# Side-chain requirements of a minibinder against a Streptomyces DUF2087 protein

The surface that this minibinder covers on its target, a DUF2087 domain-containing protein from Streptomyces, combines a loop bearing aromatic and aliphatic side chains with an adjoining helical patch. Every structure and outcome described here is computed, and none rests on a binding measurement.

Target sequence: MQDAVHRLVEAEGPIHREVLVRHLGELLYEPQPARIRGRVEDAADRLVAEERVSETNGFFDLPDRTCTYARWPLPGLTKRPAEHVSPAERQRALLGLVEDRPGLLNAEQAVAAAAGFFGWSPRAGGAPPRLMSDLYLLRDTGVLTGWPDRLEPATGAGK

Starting binder, 64 residues: MDREEYIEEEIEELAELGRENPEEALEKLEELAEEAGDVRSFSLMEELRSLRRYVYRRLELLNR

Structure prediction before any mutation:
């Protein structure tokens, strides 16, 4: 179990606890992932104690790895809800979508573009407030400029 | 239709093909990736990367 969990975190981190259990169940042909939850969580906790995996706010990743990508939900497959996508991955998507159209998106348009990328409703649920908080963080850390009407990467950011 | 829209439509078609025939989907995906190499679009490259990851995962499952 530990090796399977570590390989899945390596391949799919930052990964939410619930997603880890579900995807590991799929790999093991277990139709009821709840049956393996305890074994998966125990294995993950051991990996964290051994410092082979890190955990932040319910997301597992390799220690000291920086999230440099954003995962697009394939058409016809189950999409991750916003609470199952780490803040780092959401922030990477916001930055990248602004990089695609520098100076052309306002804050609301950037949030809508990120929601669209992840397959989330732009009008309902928890995704828009989370994405707006992510966007404020990118502003406050100097990653984005042109707030709020003409967002663009700070010079050299994210490219 | 511009080049980015064309590539996005091809990605969606390849996602469906990847469910049914991941070997054929992989071949066509690599051809599409060569065509997309000059496009500087984060969203498009992440879509291609996600599709490639999915197809490889399908191939691993079929080879077990």
């Amino acid at each position: 179990m530990q090796d399977a969990v570590h390989r899945l975190v390596e391949a799919e981190g930052p990964i939410h606890r619930e997603v880890l259990v579900r995807h590991l169940g799929e790999l093991l042909y277990e139709p009821q992932p709840a049956r393996i939850r305890g074994r998966v969580e125990d294995a993950a906790d051991r990996l964290v104690a051994e410092e082979r995996v890190s955990e932040t706010n319910g997301f597992f990743d390799l220690p000291d790895r920086t999230c440099t990508y954003a995962r697009w939900p394939l058409p016809g497959l189950t999409k991750r809800p916003a609470e199952h996508v780490s803040p780092a991955e959401r922030q990477r998507a916001l930055l990248g979508l602004v990089e695609d159209r520098p100076g052309l998106l306002n804050a609301e348009q950037a949030v809508a573009a990120a929601a669209g990328f992840f397959g989330w409703s732009p009008r309902a649920g928890g995704a828009p407030p989370r994405l707006m908080s992510d966007l404020y963080l990118l502003r406050d850390t100097g990653v984005l400029t042109g707030w709020p009407d003409r967002l663009e990467p700070a010079t050299g950011a994210g490219k | 239709m511009d080049r980015e829209e064309y590539i996005e439509e091809e990605i969606e078609e390849l996602a469906e093909l990847g469910r049914e025939n991941p070997e054929e989907a992989l071949e066509k995906l690599e051809e599409l990736a060569e065509e997309a190499g000059d496009v500087r679009s984060f969203s498009l490259m992440e879509e291609l990367r996600s599709l490639r990851r999915y197809v490889y995962r399908r191939l691993e499952l079929l080879n077990r």

Helix 3 of the binder runs from the target's helical patch (R92, A93, G96, D100, F117) along the loop from Y69 to L77, while helix 1 meets that loop at W72 and P75. Residues numbered above 64 are the target's, and lower numbers are the binder's unless stated otherwise. Each variant is made from and compared with the working design, the best obtained so far.

1. The edit F42->Q replaces a helix 3 ring that rests against target A70, R92, A93 and G96, at a position whose backbone hydrogen-bonds to D100. The calculation strongly disfavors the variant. No reliable placement of the binder emerges, probably because a flexible polar amide cannot substitute for a broad ring lying over small residues.

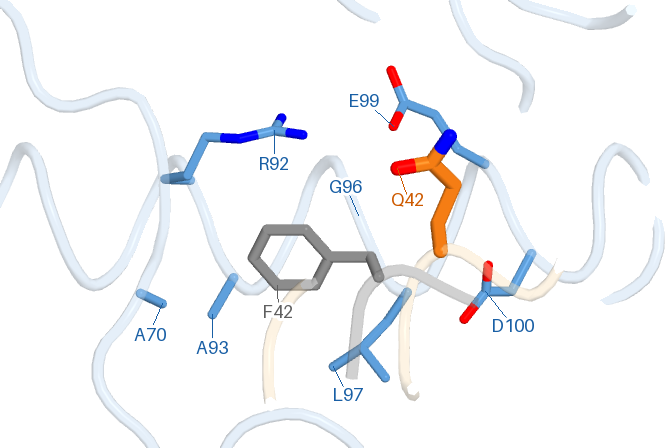
The edit F42->Q, with the old side chain in gray, the new one in orange and target residues including A70, R92, A93 and G96 in blue. The close-ups each come from a single predicted structure, whose polar contacts are dashed; the discussion ignores those that don't recur across predictions.

2. F42->I alters the same ring, while L61->F changes a residue further along helix 3 with no persistent target contact. This is a much poorer predicted binder, and its position on the target is uncertain. Although the edits are not separated, the result suggests that hydrophobicity alone is insufficient at position 42.

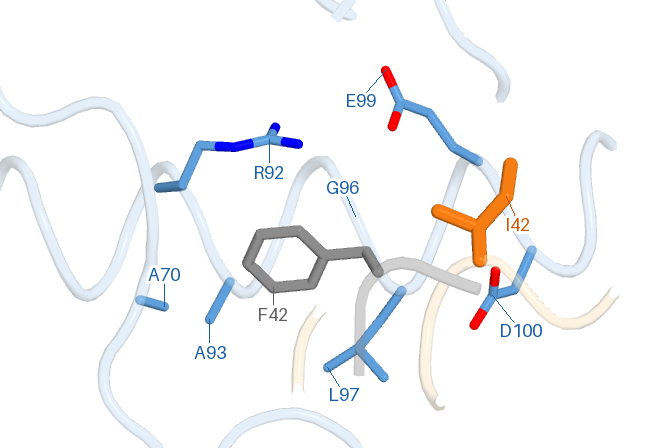
F42->I beside target A70, R92, A93, G96 and D100.

3. R19->S shortens a helix 1 residue that grazes target G76, and S50->T adds a methyl group to a helix 3 residue that touches W72 and hydrogen-bonds to its backbone. The modelled interface deteriorates. T50 contacts W72 and L74 without the hydrogen bond, and S19 makes no lasting contact, so either edit could be responsible.

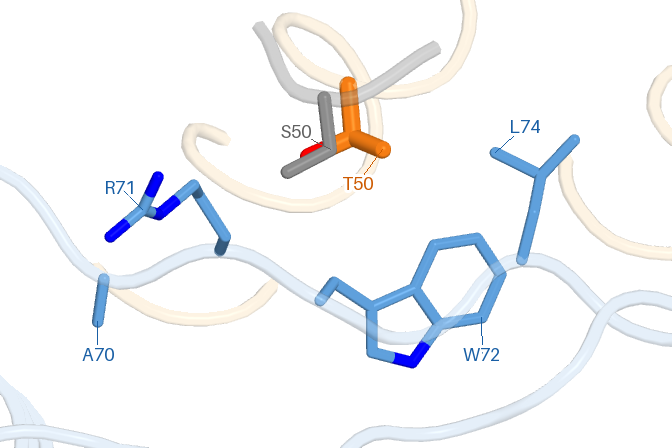
S50->T with target A70, R71, W72 and L74.

4. S50->A removes the hydroxyl that bonds to the target's W72 backbone, and L51->K places a charge where leucine lightly brushes L74. The pair is strongly disfavored by the calculation, which finds no dependable pose. Both the missing hydrogen bond and a lysine beside a nonpolar surface are plausible causes.

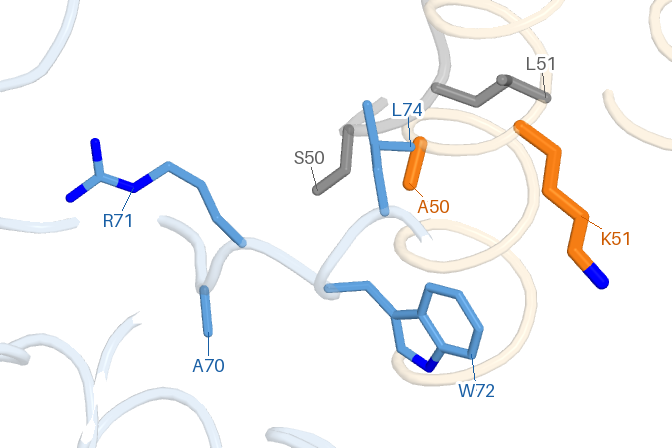
S50->A and L51->K near target W72 and L74.

5. F42->W enlarges the ring over target A70, R92, A93 and G96, while E47->K reverses the charge of a helix 3 residue lying against W72. The variant is a better predicted binder and becomes the working design. W42 keeps the earlier contacts and adds L97 and F117, and K47 still meets W72. Binder E46 gains packing and a hydrogen bond with A70, while S43 leaves F117. The larger indole probably fills the patch more completely, though the lysine may share the credit.

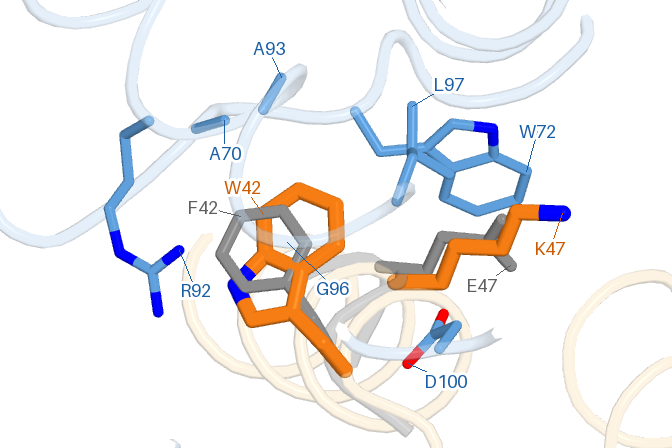
F42->W and E47->K with target A70, W72, R92, A93, G96 and L97.

6. A15->V enlarges a helix 1 residue touching target P75, and S50->T again replaces the serine bonded to the W72 backbone. The modelled interface improves, and both edits are carried forward. V15 reaches W72 as well as P75, T50 retains the hydrogen bond, and binder L51 settles against L74. Comparison with variant 3 suggests that threonine is acceptable when this bond survives, but does not show that it supplies the gain.

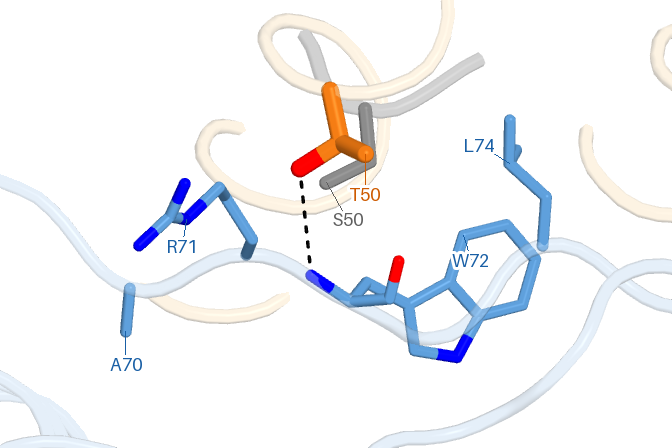
S50->T alongside target loop residues A70, R71, W72 and L74.

7. S41->Y changes a binder loop residue in marginal contact with target D100. With it, E46->N shortens a side chain that lies against Y69, A70 and F117 and hydrogen-bonds to the A70 backbone. The result is a far poorer predicted binder. Y41 rests on D100 and binder R49 meets Y69, but N46, while keeping the hydrogen bond, loses its packing against A70 and F117. The reach of glutamate may therefore matter.

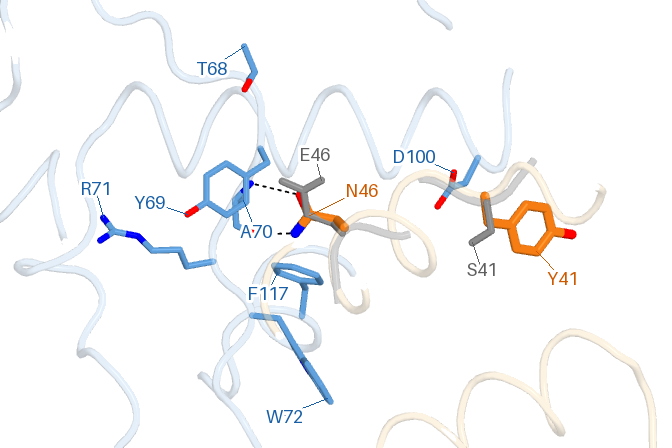
E46->N and S41->Y with target Y69, A70, D100 and F117.

8. K47->Y replaces a lysine that now contacts target W72 and F117, and R53->Q changes a helix 3 arginine that skims Y69 and R71. The calculation disfavors this combination by a wide margin. Y47 meets W72, L74 and P75, while Q53 hydrogen-bonds to R71 and the backbone of target A11 and touches target E12. Binder I11 loses W72, and V15 exchanges W72 and P75 for L74, suggesting that the tyrosine displaces helix 1 from its usual seat.

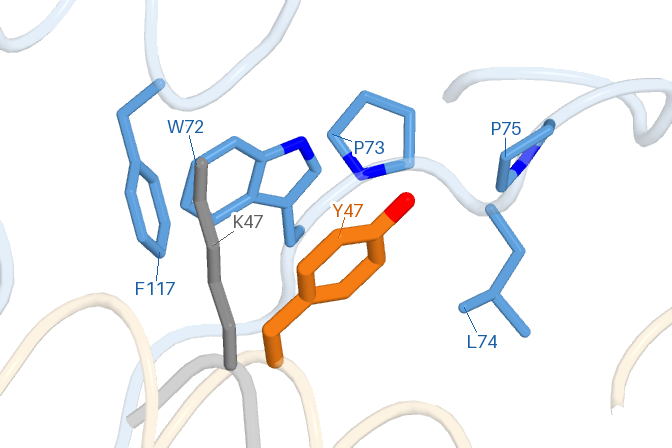
K47->Y among target W72, P73, L74, P75 and F117.

9. K47->F and L51->F introduce rings where lysine contacts target W72 and F117 and leucine contacts L74. The modelled interface deteriorates sharply, leaving no trustworthy pose. Crowding around the target loop is a possible reason, but there are no reliable contacts to confirm it.

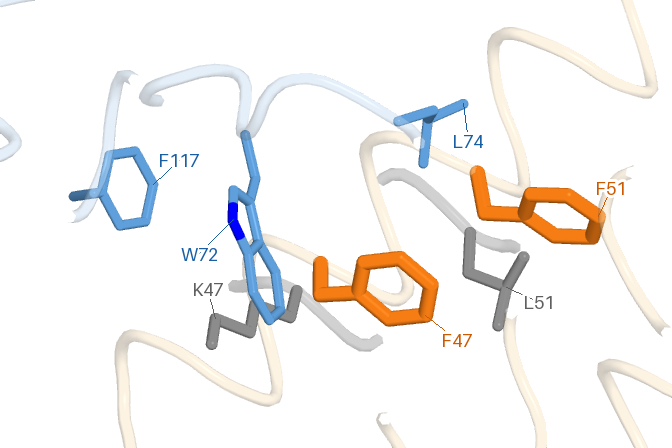
K47->F and L51->F with target W72, L74 and F117.

10. K47->E restores the original glutamate beside target W72 and F117, and R53->T shortens the arginine at the edge of Y69 and R71. The variant is heavily disfavored by the calculation. E47 touches only W72, T53 has no stable partner, and binder E46 loses its packing on A70. This is consistent with a preference for a long basic residue at position 47, although the loss of R53 may contribute.

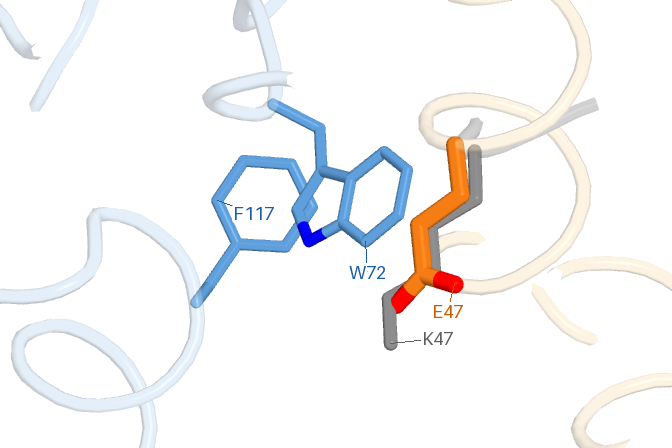
K47->E next to target W72 and F117.

11. I11->A trims a helix 1 side chain resting on target W72, while R53->K conserves the charge near Y69 and R71. Together they give a poorer predicted binder. The new alanine makes no regular contact, V15 shifts from W72 to L74, and K53 only grazes the target's own A11. Reduced nonpolar cover of W72 seems the likelier cause.

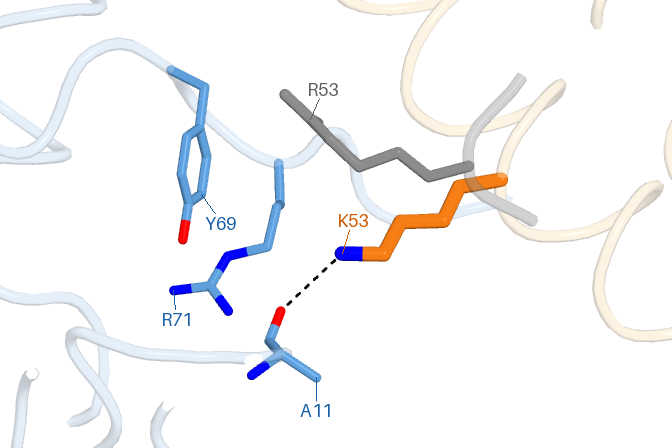
R53->K with target A11, Y69 and R71.

12. E12->Y replaces a helix 1 glutamate that has no consistent contact with the target. The calculation favors the edit, and it enters the working design. Y12 lies against both W72 and P75. Aromatic rings pair well with tryptophan and proline, so the tyrosine probably extends the nonpolar surface already offered by binder I11 and V15.

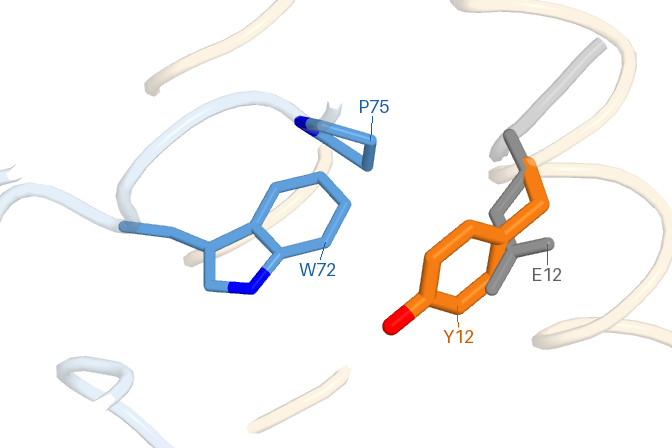
E12->Y beside target W72 and P75.

13. S41->Y is now made alone, at a serine that lightly touches target D100 and K159. The modelled interface deteriorates. Y41 presses against D100 and binder S43 gains a hydrogen bond to it, but a salt bridge that the working design makes between binder E4 and target K159 disappears. A bulky ring may suit this charged edge less well than a small polar residue.

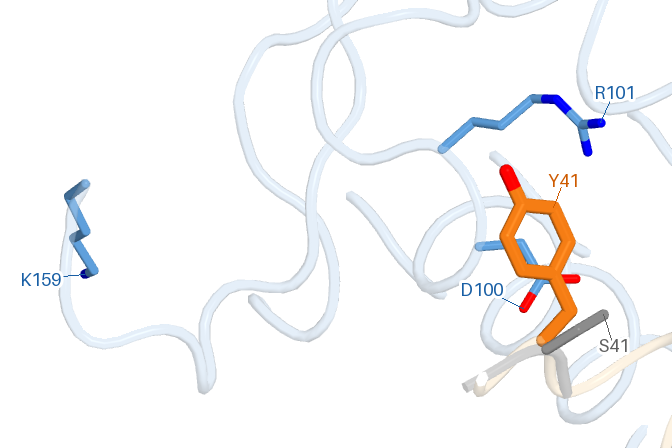
S41->Y with target D100, R101 and K159.

14. E46->N is likewise made alone, replacing the glutamate that spans target Y69, A70 and F117. This variant is a much poorer predicted binder. N46 keeps Y69, F117 and the hydrogen bond to the A70 backbone, and binder R53 gains a bond to Y69, but packing on A70 and the E4 salt bridge are lost. Keeping the hydrogen bond is apparently not enough without the length or charge of glutamate.

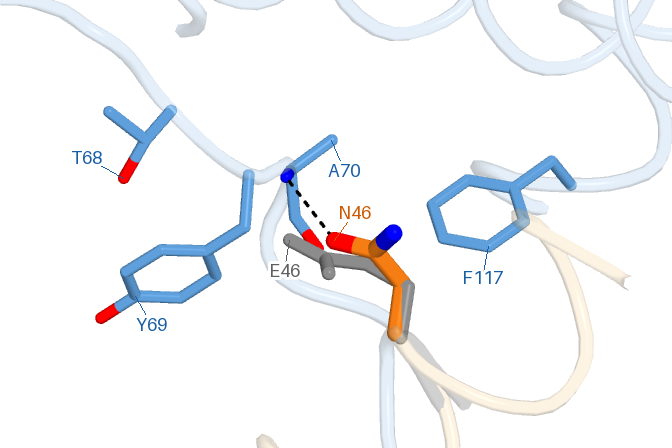
E46->N against target T68, Y69, A70 and F117.

15. S41->Y and E46->N are combined again, now in the presence of Y12, changing the serine near target D100 and K159 and the glutamate on Y69, A70 and F117. The calculation strongly disfavors the pair. Y41 meets D100 and binder R49 meets Y69, while position 46 loses its packing on A70 and the E4 salt bridge breaks. The single edits suggest that asparagine accounts for more of the penalty.

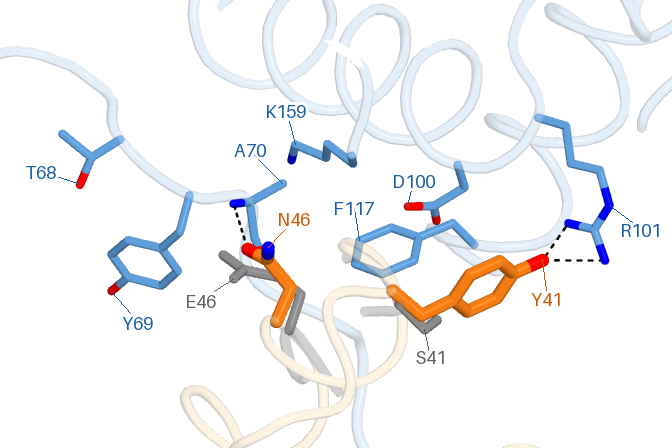
E46->N and S41->Y with target Y69, A70, D100, F117 and K159.

16. Y54->E exchanges a helix 3 ring lying on target L74 and L77 for an acidic side chain. Predicted binding is essentially unchanged, and the working design keeps its tyrosine. E54 retains L74 but not L77, which suggests that the ring and its contact with L77 contribute little.

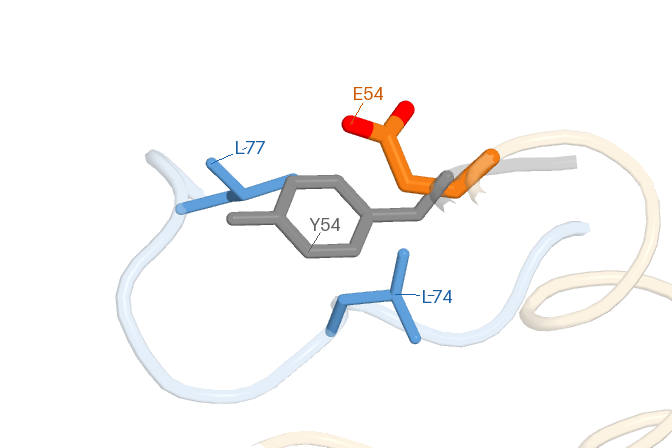
Y54->E near target L74 and L77.

17. K47->R substitutes another long basic residue for the lysine on target W72 and F117. The calculation has no clear preference, so lysine stays. R47 contacts only W72. Since glutamate also keeps only W72 in variant 10, length and positive charge may matter more here than contact with F117.

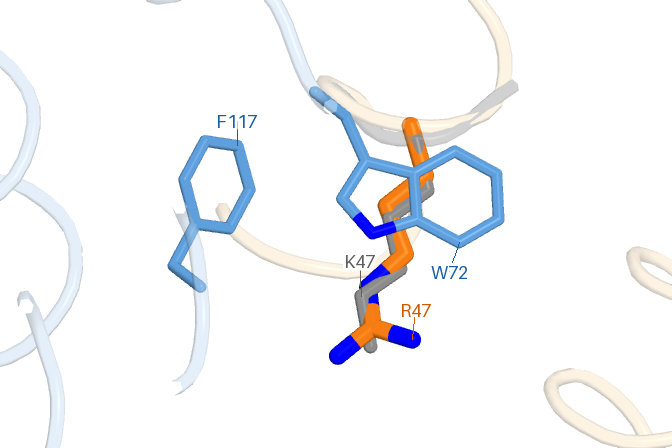
K47->R with target W72 and F117.

18. R19->F replaces an arginine that, in the working design, hydrogen-bonds to the backbone of target P75. A poorer predicted binder results. F19 finds no steady partner, V15 loses W72 and E46 loses its packing on A70. New contacts from binder S43 to D100 and from L51 to W72 do not compensate. The likely cause is that a phenyl ring cannot donate a hydrogen bond to the proline carbonyl.

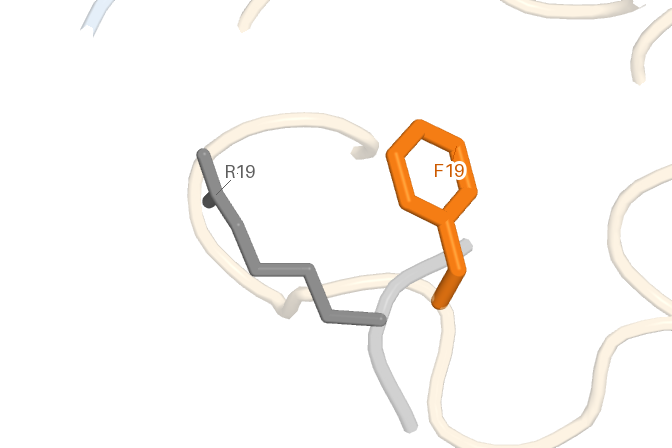
R19->F, with the old binder superimposed on the new pose.

19. R19->Q shortens the donor to the target's P75 backbone, and L51->Q puts a polar residue in place of the leucine on L74. The modelled interface deteriorates. Q51 touches W72 and L74, but Q19 makes no sustained contact and the E4 salt bridge is lost. Glutamine may be too short to reach P75, although the two edits cannot be separated.

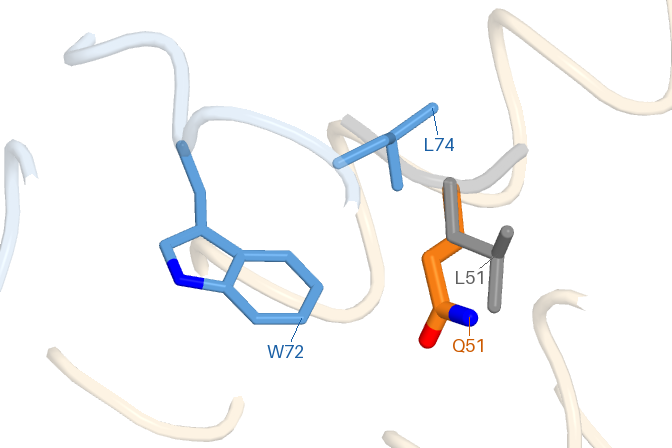
L51->Q beside target W72 and L74.

The best design overall is variant 12, which carries E12->Y, A15->V, F42->W, E47->K and S50->T. It is a far better predicted binder than the starting design, and its interface is modelled with confidence.

Final sequence: MDREEYIEEEIYELVELGRENPEEALEKLEELAEEAGDVRSWSLMEKLRTLRRYVYRRLELLNR

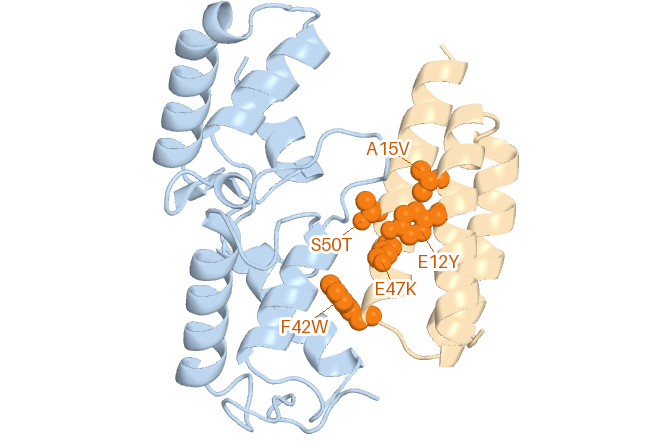
The whole final complex, with the target in pale blue, the binder in pale orange and the side chains that differ from the start as orange spheres.

On helix 3, the predictions favor a large aromatic residue at binder position 42, where tryptophan covers target A70, R92, A93, G96, L97 and F117 and the backbone of residues 42 and 43 bonds to D100. They favor glutamate over asparagine at 46, and lysine or arginine at 47 against W72. Position 50 appears to need a small hydroxyl side chain that bonds to the W72 backbone, with leucine at 51 beside L74, although the evidence for both comes from paired edits.

On helix 1, the predictions favor nonpolar and aromatic cover of target W72 and P75 by I11, Y12 and V15, among which only the benefit of Y12 is isolated. Arginine at 19 adds a hydrogen bond to the P75 backbone, and E4 pairs with target K159.

Position 54 tolerates glutamate, so not every modelled contact is equally important. The changes to avoid, on these predictions, are loss of the ring at 42, asparagine at 46, tyrosine at 41 and replacement of R19. Aromatic or acidic residues at 47 and alanine at 11 also appear unfavorable, with the caution that each is examined only alongside another edit.